# Nanobody changes against steroid delta-isomerase

The target was bacterial steroid delta-isomerase: MSYWDADAEYYAHPNDLLAKGADAIRQRHIARFQEPDLFGQLERRDVLGGFVIDHELVTRNFPGGKAQVKVVAIYELRHGKIARAWFIVGAPTPVE

The starting nanobody, numbered sequentially like the target, was: EVQLVESGGGLVQPGGSLRLSCAASGFTFDNYVYAWFRQAPGKEREGVSGILPSLGRTYYADSVKGRFTISSDNAKNTVYLQMNSLRPEDTAVYYCARAFLLSLRDLGPSYWDYWGKGTLVTVSS

Predicted structure:
Amino acid sequence: MSYWDADAEYYAHPNDLLAKGADAIRQRHIARFQEPDLFGQLERRDVLGGFVIDHELVTRNFPGGKAQVKVVAIYELRHGKIARAWFIVGAPTPVE
Amino acid sequence: EVQLVESGGGLVQPGGSLRLSCAASGFTFDNYVYAWFRQAPGKEREGVSGILPSLGRTYYADSVKGRFTISSDNAKNTVYLQMNSLRPEDTAVYYCARAFLLSLRDLGPSYWDYWGKGTLVTVSS
Repeated sequence: MSYWDADAEYYAHPNDLLAKGADAIRQRHIARFQEPDLFGQLERRDVLGGFVIDHELVTRNFPGGKAQVKVVAIYELRHGKIARAWFIVGAPTPVE
Repeated sequence: EVQLVESGGGLVQPGGSLRLSCAASGFTFDNYVYAWFRQAPGKEREGVSGILPSLGRTYYADSVKGRFTISSDNAKNTVYLQMNSLRPEDTAVYYCARAFLLSLRDLGPSYWDYWGKGTLVTVSS
């Protein structure tokens, strides 16, 4: 069973809606895991009043080569499922 | 409102040049990677060039390397495609697209989350 609510919303922070519905969100994650050398490290997780806040370092391919991106993912939980998510991305930095 | 507005298309003779612009608005420009795609009549849409504006890193399809240059003016939220040494096979509708920094793997169309309406480039005598 999906951990996304059926009507979940996936945002680039603050309000750029990128996907709606568990199926659309799942497809984004499947495609990302098929990427060669994609790598994400969870560096910190906080739980705060119905929210989960993850700090990640993501290494992935971009036009012109690999780069790392610091990410803060904010998940709003309702009834044990993710109702909304916001992703804050830092400026990419090259990987040598 | 999210917008990508292409401009600069037109009719040009073989060997000529055009500069396409893609003006972005309604979202945080720096959160995205940008690409140009094109679709010729009767053909599938294909990737042409991509740019990561924060690092200035670029990608080009083999068919356009050495002739096309992608660039960005980050202060103006605009992506450009300078097209030189144009050939009849470059005739197509050119589309600007964006992908969130966490979404992009390839220039394949299934990863791009917003598309402009396109601008027509015709290369003909």

All structures and binding effects here were predicted by computation, not measured.

## Ser54Arg

Binder Ser54, in CDR2, only grazed target Pro92. Carrying Ser54Arg, the binder was predicted to be weaker than the starting design, which remained the working design. No reliable pose emerged, leaving the cause unclear.

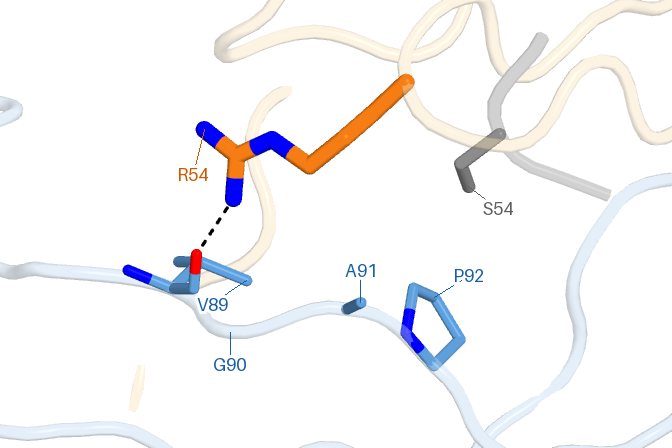
Ser54Arg near target Val89 and Pro92, with the old side chain gray, the new one orange and target residues blue. In every panel, a dashed line is a polar contact in that particular model; some don't hold up in repeat predictions, and the text doesn't count them.

## Leu104Gly and Arg105Tyr

In CDR3, Leu104 brushed target Glu35 and Arg60, and Arg105 brushed Arg60. The pair came out as probably tighter and became the working design. Gly104 stayed peripheral, while Tyr105 packed against target Phe62 and Pro63 and made a backbone-to-backbone hydrogen bond with Asn61. A ring plausibly suited that nonpolar patch, though both changes could have contributed.

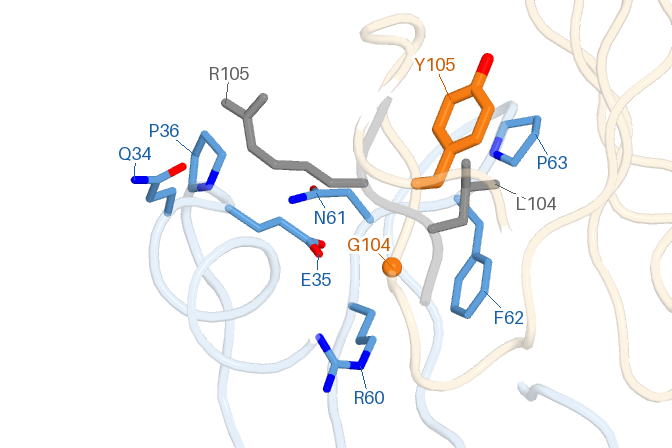
Leu104Gly and Arg105Tyr beside target Glu35 and Arg60 through Pro63.

## Phe100Ile

Phe100, in CDR3, lay against target Ala12, Leu18, Phe87 and Val89. With Phe100Ile, predicted affinity fell sharply. The pose was uncertain, but a smaller, branched side chain probably could not cover the same hydrophobic surface.

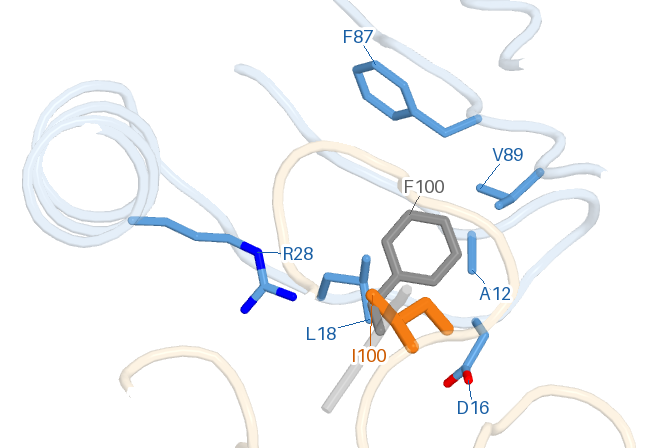
Phe100Ile among target Ala12, Leu18, Phe87 and Val89.

## Ile51Tyr and Tyr59Phe

In CDR2, Ile51 skimmed target Pro63 and Tyr59 packed against it. The prediction for this pair was far weaker binding. Both contacts persisted, so they did not explain the loss. The bulkier Tyr51 may have strained the nanobody itself.

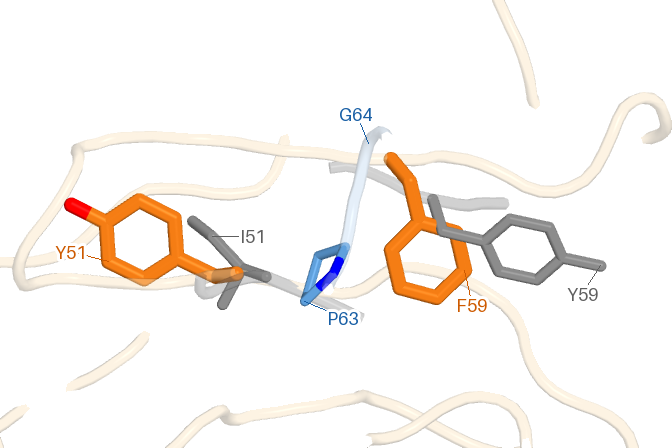
Ile51Tyr and Tyr59Phe near target Pro63 and Gly64.

## Leu55Phe and Arg98Phe

Leu55, in CDR2, rested on target Pro92 and Pro94, while Arg98, in CDR3, hardly reached Leu18. With both changes included, the binder was expected to underperform the working design badly. Phe55 kept only Pro92, and Phe98 found no stable partner. Binder Asn31 lost target Val89, and binder Tyr105 lost Asn61 and Pro63, suggesting a shifted fit.

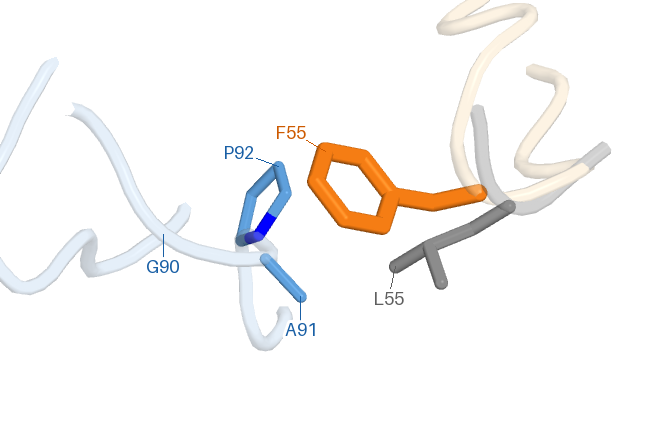
Leu55Phe near target Gly90 through Pro92, with the old binder laid onto the new pose.

## Leu55Phe alone

This design replaced only Leu55, the residue spanning the two target prolines. Carrying Leu55Phe, the binder was probably much weaker, so this change sufficed for a large loss. Pro94 again dropped out, as did backbone hydrogen bonds from binder Thr58 to target Gly64 and binder Tyr105 to target Asn61. The rigid ring likely fitted poorly enough to disturb both loops.

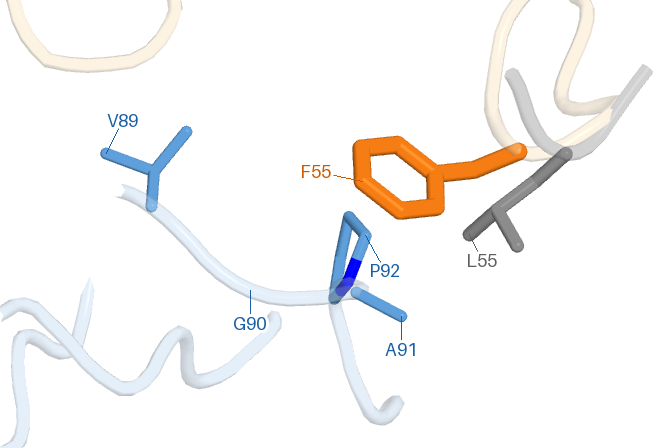
Leu55Phe near target Val89 through Pro92, with the old binder laid onto the new pose.

## Leu102Met and Tyr105Met

Leu102 packed against target Val58, Val71, Phe87 and Val89, its backbone hydrogen-bonding to Arg32 and Arg60. Tyr105 covered target Phe62 and Pro63. The pair registered as probably looser than the working design. Met102 lost Val58, Val89 and the Arg32 bond, and Met105 lost the backbone bond to Asn61. Flexible methionines may have anchored CDR3 less well, despite a new salt bridge from binder Arg98 to target Asp16.

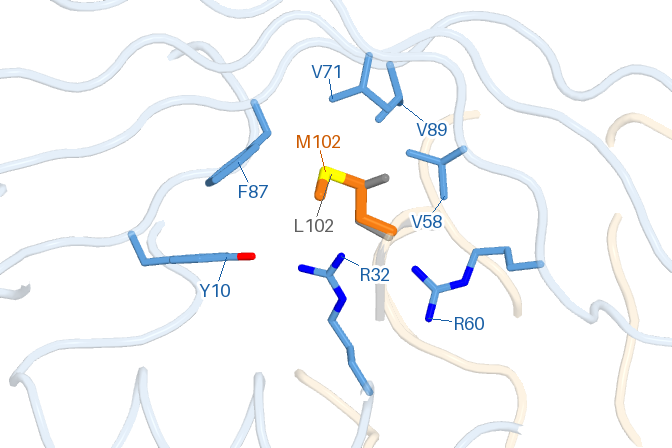
Leu102Met among target Val58, Arg60, Val71, Phe87 and Val89.

## Ser103Thr

Ser103, in CDR3, hydrogen-bonded to target Arg28. With Ser103Thr, predicted affinity rose, and this became the working design. Threonine kept the same bond, so the contacts offered no explanation. Its branched side chain may have steadied the loop.

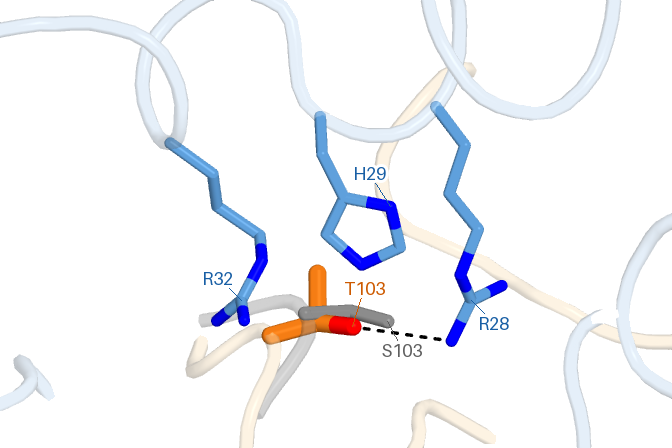
Ser103Thr beside target Arg28, His29 and Arg32.

## Gly26Asn

Gly26, in CDR1, had no lasting contact with the target. The predicted effect of Gly26Asn was weaker binding. Asn26 made no contact either, and although a few contacts appeared elsewhere, binder Tyr105 lost its bond to target Asn61. Any effect was presumably indirect, perhaps through loop shape.

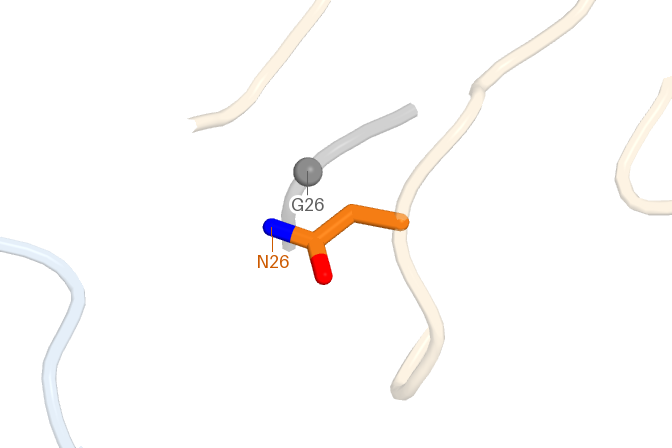
Gly26Asn, with no target residue close enough to draw.

## Tyr105Trp and Asp113Trp

Tyr105 held target Asn61 through Pro63, while Asp113, also in CDR3, touched target Leu18 and formed a salt bridge with Arg28. With both tryptophans included, the binder was expected to fall far short of the working design. Trp105 still packed but lost the backbone bond, and Trp113 made no stable contact. Either loss could have been costly.

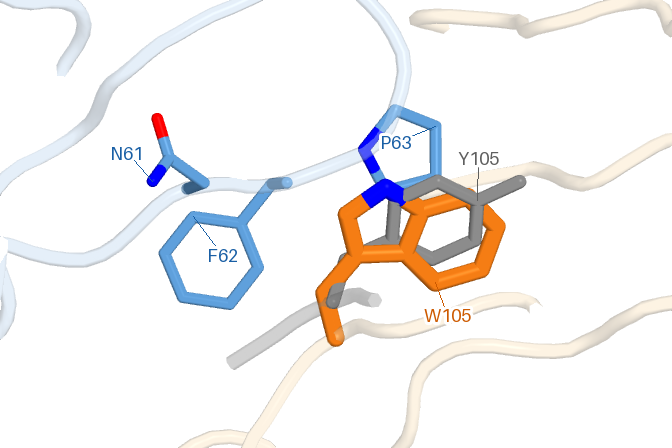
Tyr105Trp against target Asn61, Phe62 and Pro63.

## Tyr105Arg

This change restored the original arginine where Tyr105 met target Asn61, Phe62 and Pro63. Carrying Tyr105Arg, the binder was probably much weaker than the working design. Arg105 touched only Asn61, without the backbone bond. That suggested tyrosine had supplied much of the earlier paired gain, its ring suiting this patch better than a charged chain.

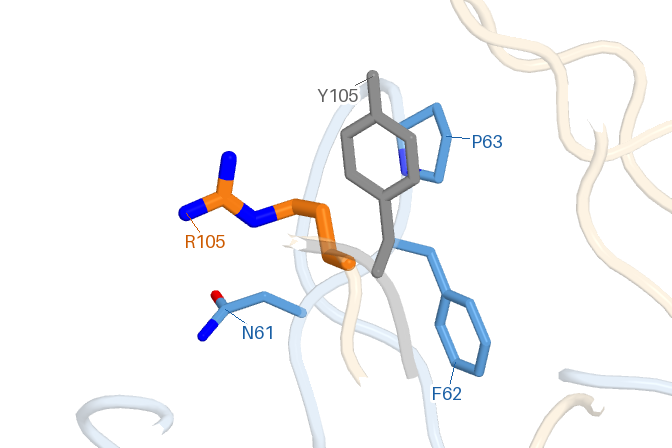
Tyr105Arg beside target Asn61, Phe62 and Pro63.

## Gly104Glu and Asp113Leu

Gly104 lightly touched target Arg60 through Phe62, and Asp113 met target Leu18 and Arg28. Together the changes came out as probably far looser, with no dependable pose. Leucine could not form the salt bridge, and glutamate may have crowded the loop, but neither was tested alone.

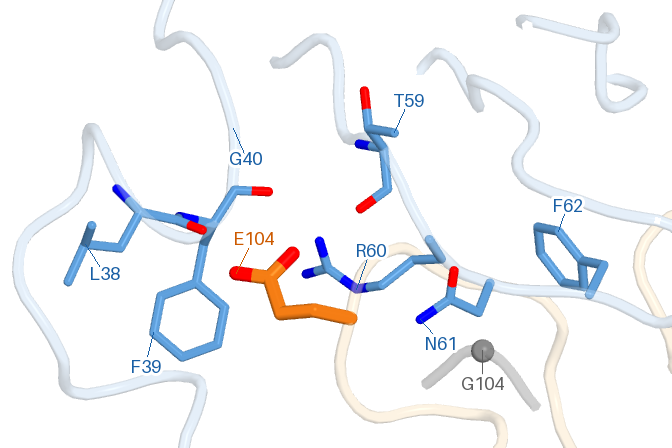
Gly104Glu near target Thr59 through Phe62, with the variant laid onto the earlier design's pose.

## Tyr32Phe, Ile51Leu, Tyr59Lys and Asp106Arg

Tyr32, in CDR1, hydrogen-bonded to target Asp16. Ile51 skimmed target Pro63, Tyr59 packed on it, and Asp106, in CDR3, had no steady partner. With these changes, predicted affinity rose, and all four entered the working design.

Phe32 traded the hydrogen bond for packing on target Leu18, while Leu51 and Lys59 kept the Pro63 contacts. Arg106 formed a salt bridge with target Glu35. Reversing that charge plausibly helped, though no single change could be credited.

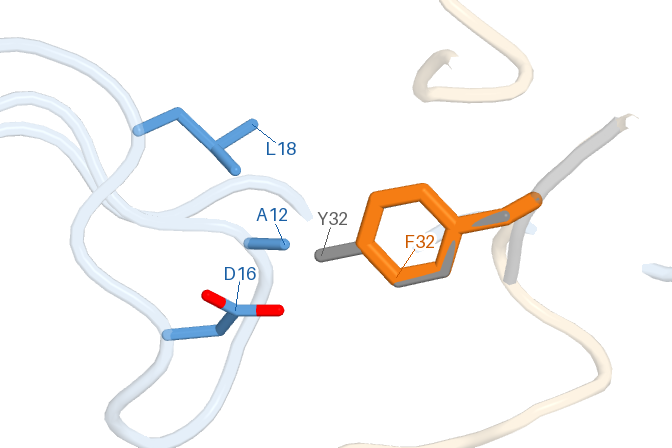
Tyr32Phe near target Ala12, Asp16 and Leu18.

## Leu52Ile, Ser54Arg, Leu102Ile and Tyr105Phe

Leu52, in CDR2, bridged target Phe62 and Pro92, and Ser54 grazed Pro92. Leu102 packed on target Val58 and Phe87, and Tyr105 held Asn61 through Pro63. The prediction for this set was a steep drop in binding.

Ile52 traded Pro92 for Pro63, and Ile102 traded its packing partners for Val89. Phe105 kept tyrosine's contacts, and Arg54 gained a hydrogen bond to the target's Val89 backbone. Isoleucine's earlier branching may have spoiled the fit, but the blame could not be divided.

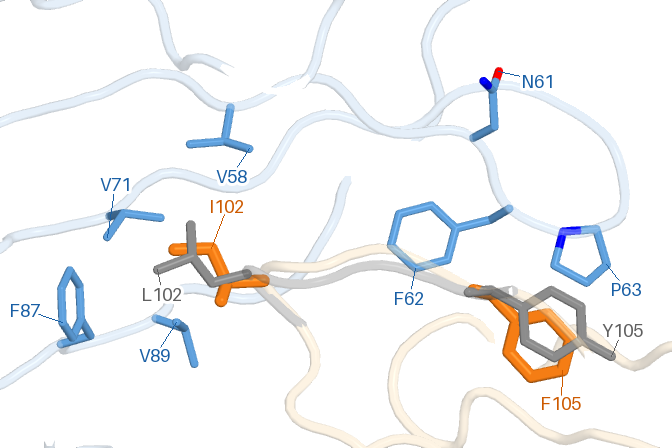
Leu102Ile and Tyr105Phe near target Val58, Phe62, Pro63 and Phe87.

## Leu52Val

Here only Leu52, between target Phe62 and Pro92, changed. With valine included, the binder was expected to underperform the working design. Like isoleucine, Val52 exchanged Pro92 for Pro63, and in both designs binder Val33 lost target Phe62 and Pro63. Leucine's reach seemed necessary to span the gap.

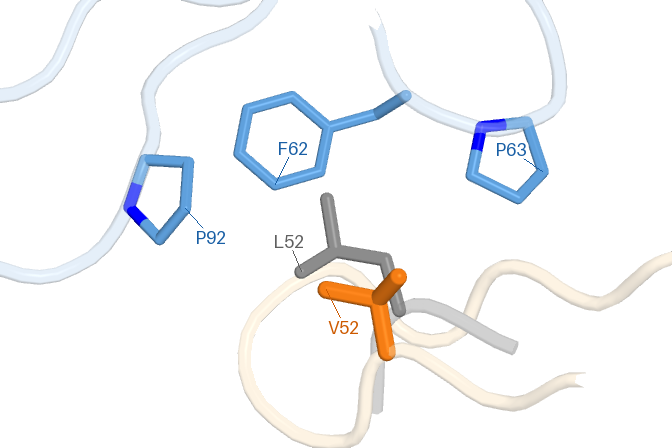
Leu52Val among target Phe62, Pro63 and Pro92.

## Leu101Arg and Tyr105Ser

Leu101, in CDR3, nestled against target Phe62, Val89 and Pro92, while Tyr105 covered Phe62 and Pro63. Carrying both changes, the binder was probably far weaker. No trustworthy pose emerged, but putting a charge in a greasy site while removing a ring likely undermined the hydrophobic center.

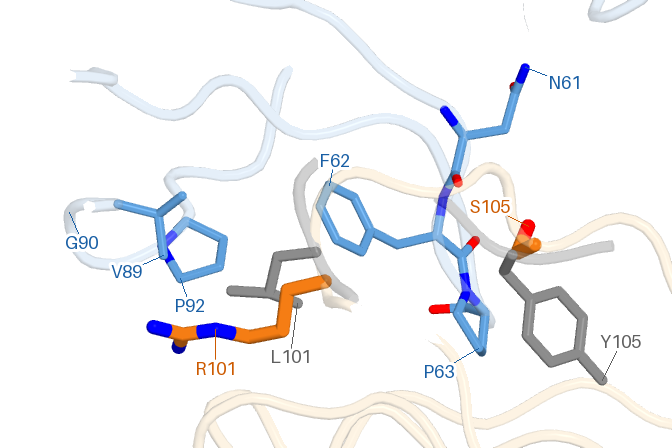
Leu101Arg and Tyr105Ser near target Phe62, Pro63, Val89 and Pro92.

## Arg106Tyr

Arg106 formed the salt bridge with target Glu35. Arg106Tyr registered as probably looser, so arginine stayed. Tyr106 made no stable contact, supporting the idea that the charge pairing mattered.

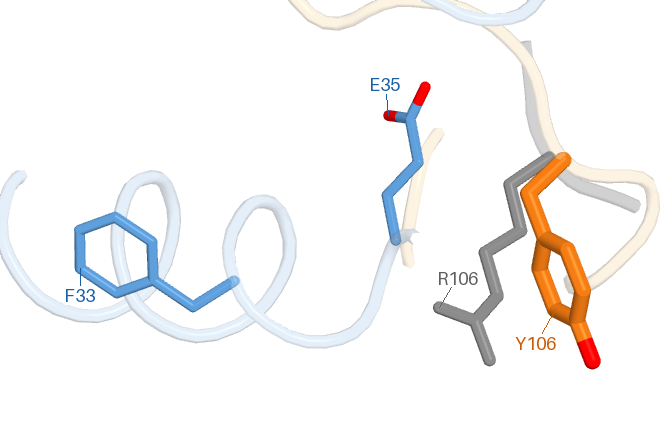
Arg106Tyr near target Phe33 and Glu35.

## The final design

The best design carried Tyr32Phe, Ile51Leu, Tyr59Lys, Ser103Thr, Leu104Gly, Arg105Tyr and Asp106Arg. It was predicted to bind far better than the start, with a confidently modelled interface.

Its sequence was: EVQLVESGGGLVQPGGSLRLSCAASGFTFDNFVYAWFRQAPGKEREGVSGLLPSLGRTKYADSVKGRFTISSDNAKNTVYLQMNSLRPEDTAVYYCARAFLLTGYRLGPSYWDYWGKGTLVTVSS

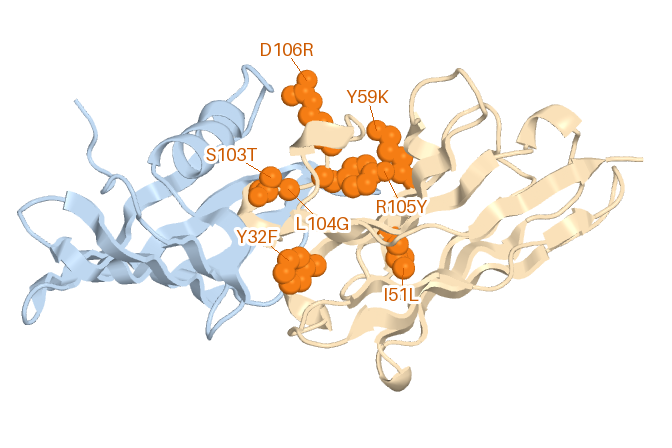
The final complex, with the target pale blue, the binder pale orange and side chains differing from the start as orange spheres.

## What this target wants

The predictions favored a closely fitted hydrophobic center in CDR3: Phe100 over target Ala12, Leu18, Phe87 and Val89, flanked by Leu101 and Leu102. They also favored Tyr105 on target Phe62 and Pro63, with its backbone bonded to Asn61. In CDR2, leucine was preferred at 52, bridging target Phe62 and Pro92, and at 55, spanning Pro92 and Pro94.

Around that center, the models favored complementary polar groups: binder Thr103 and Asp113 for target Arg28, and binder Arg106 for target Glu35.

The predictions argued against shrinking Phe100 or Leu52, putting a ring at 55, placing arginine at 54 or 105, replacing Gly26 with asparagine, and trading salt bridges for uncharged side chains. Support for keeping Leu101, Leu102 and Asp113 was less direct, since they were only changed alongside other residues.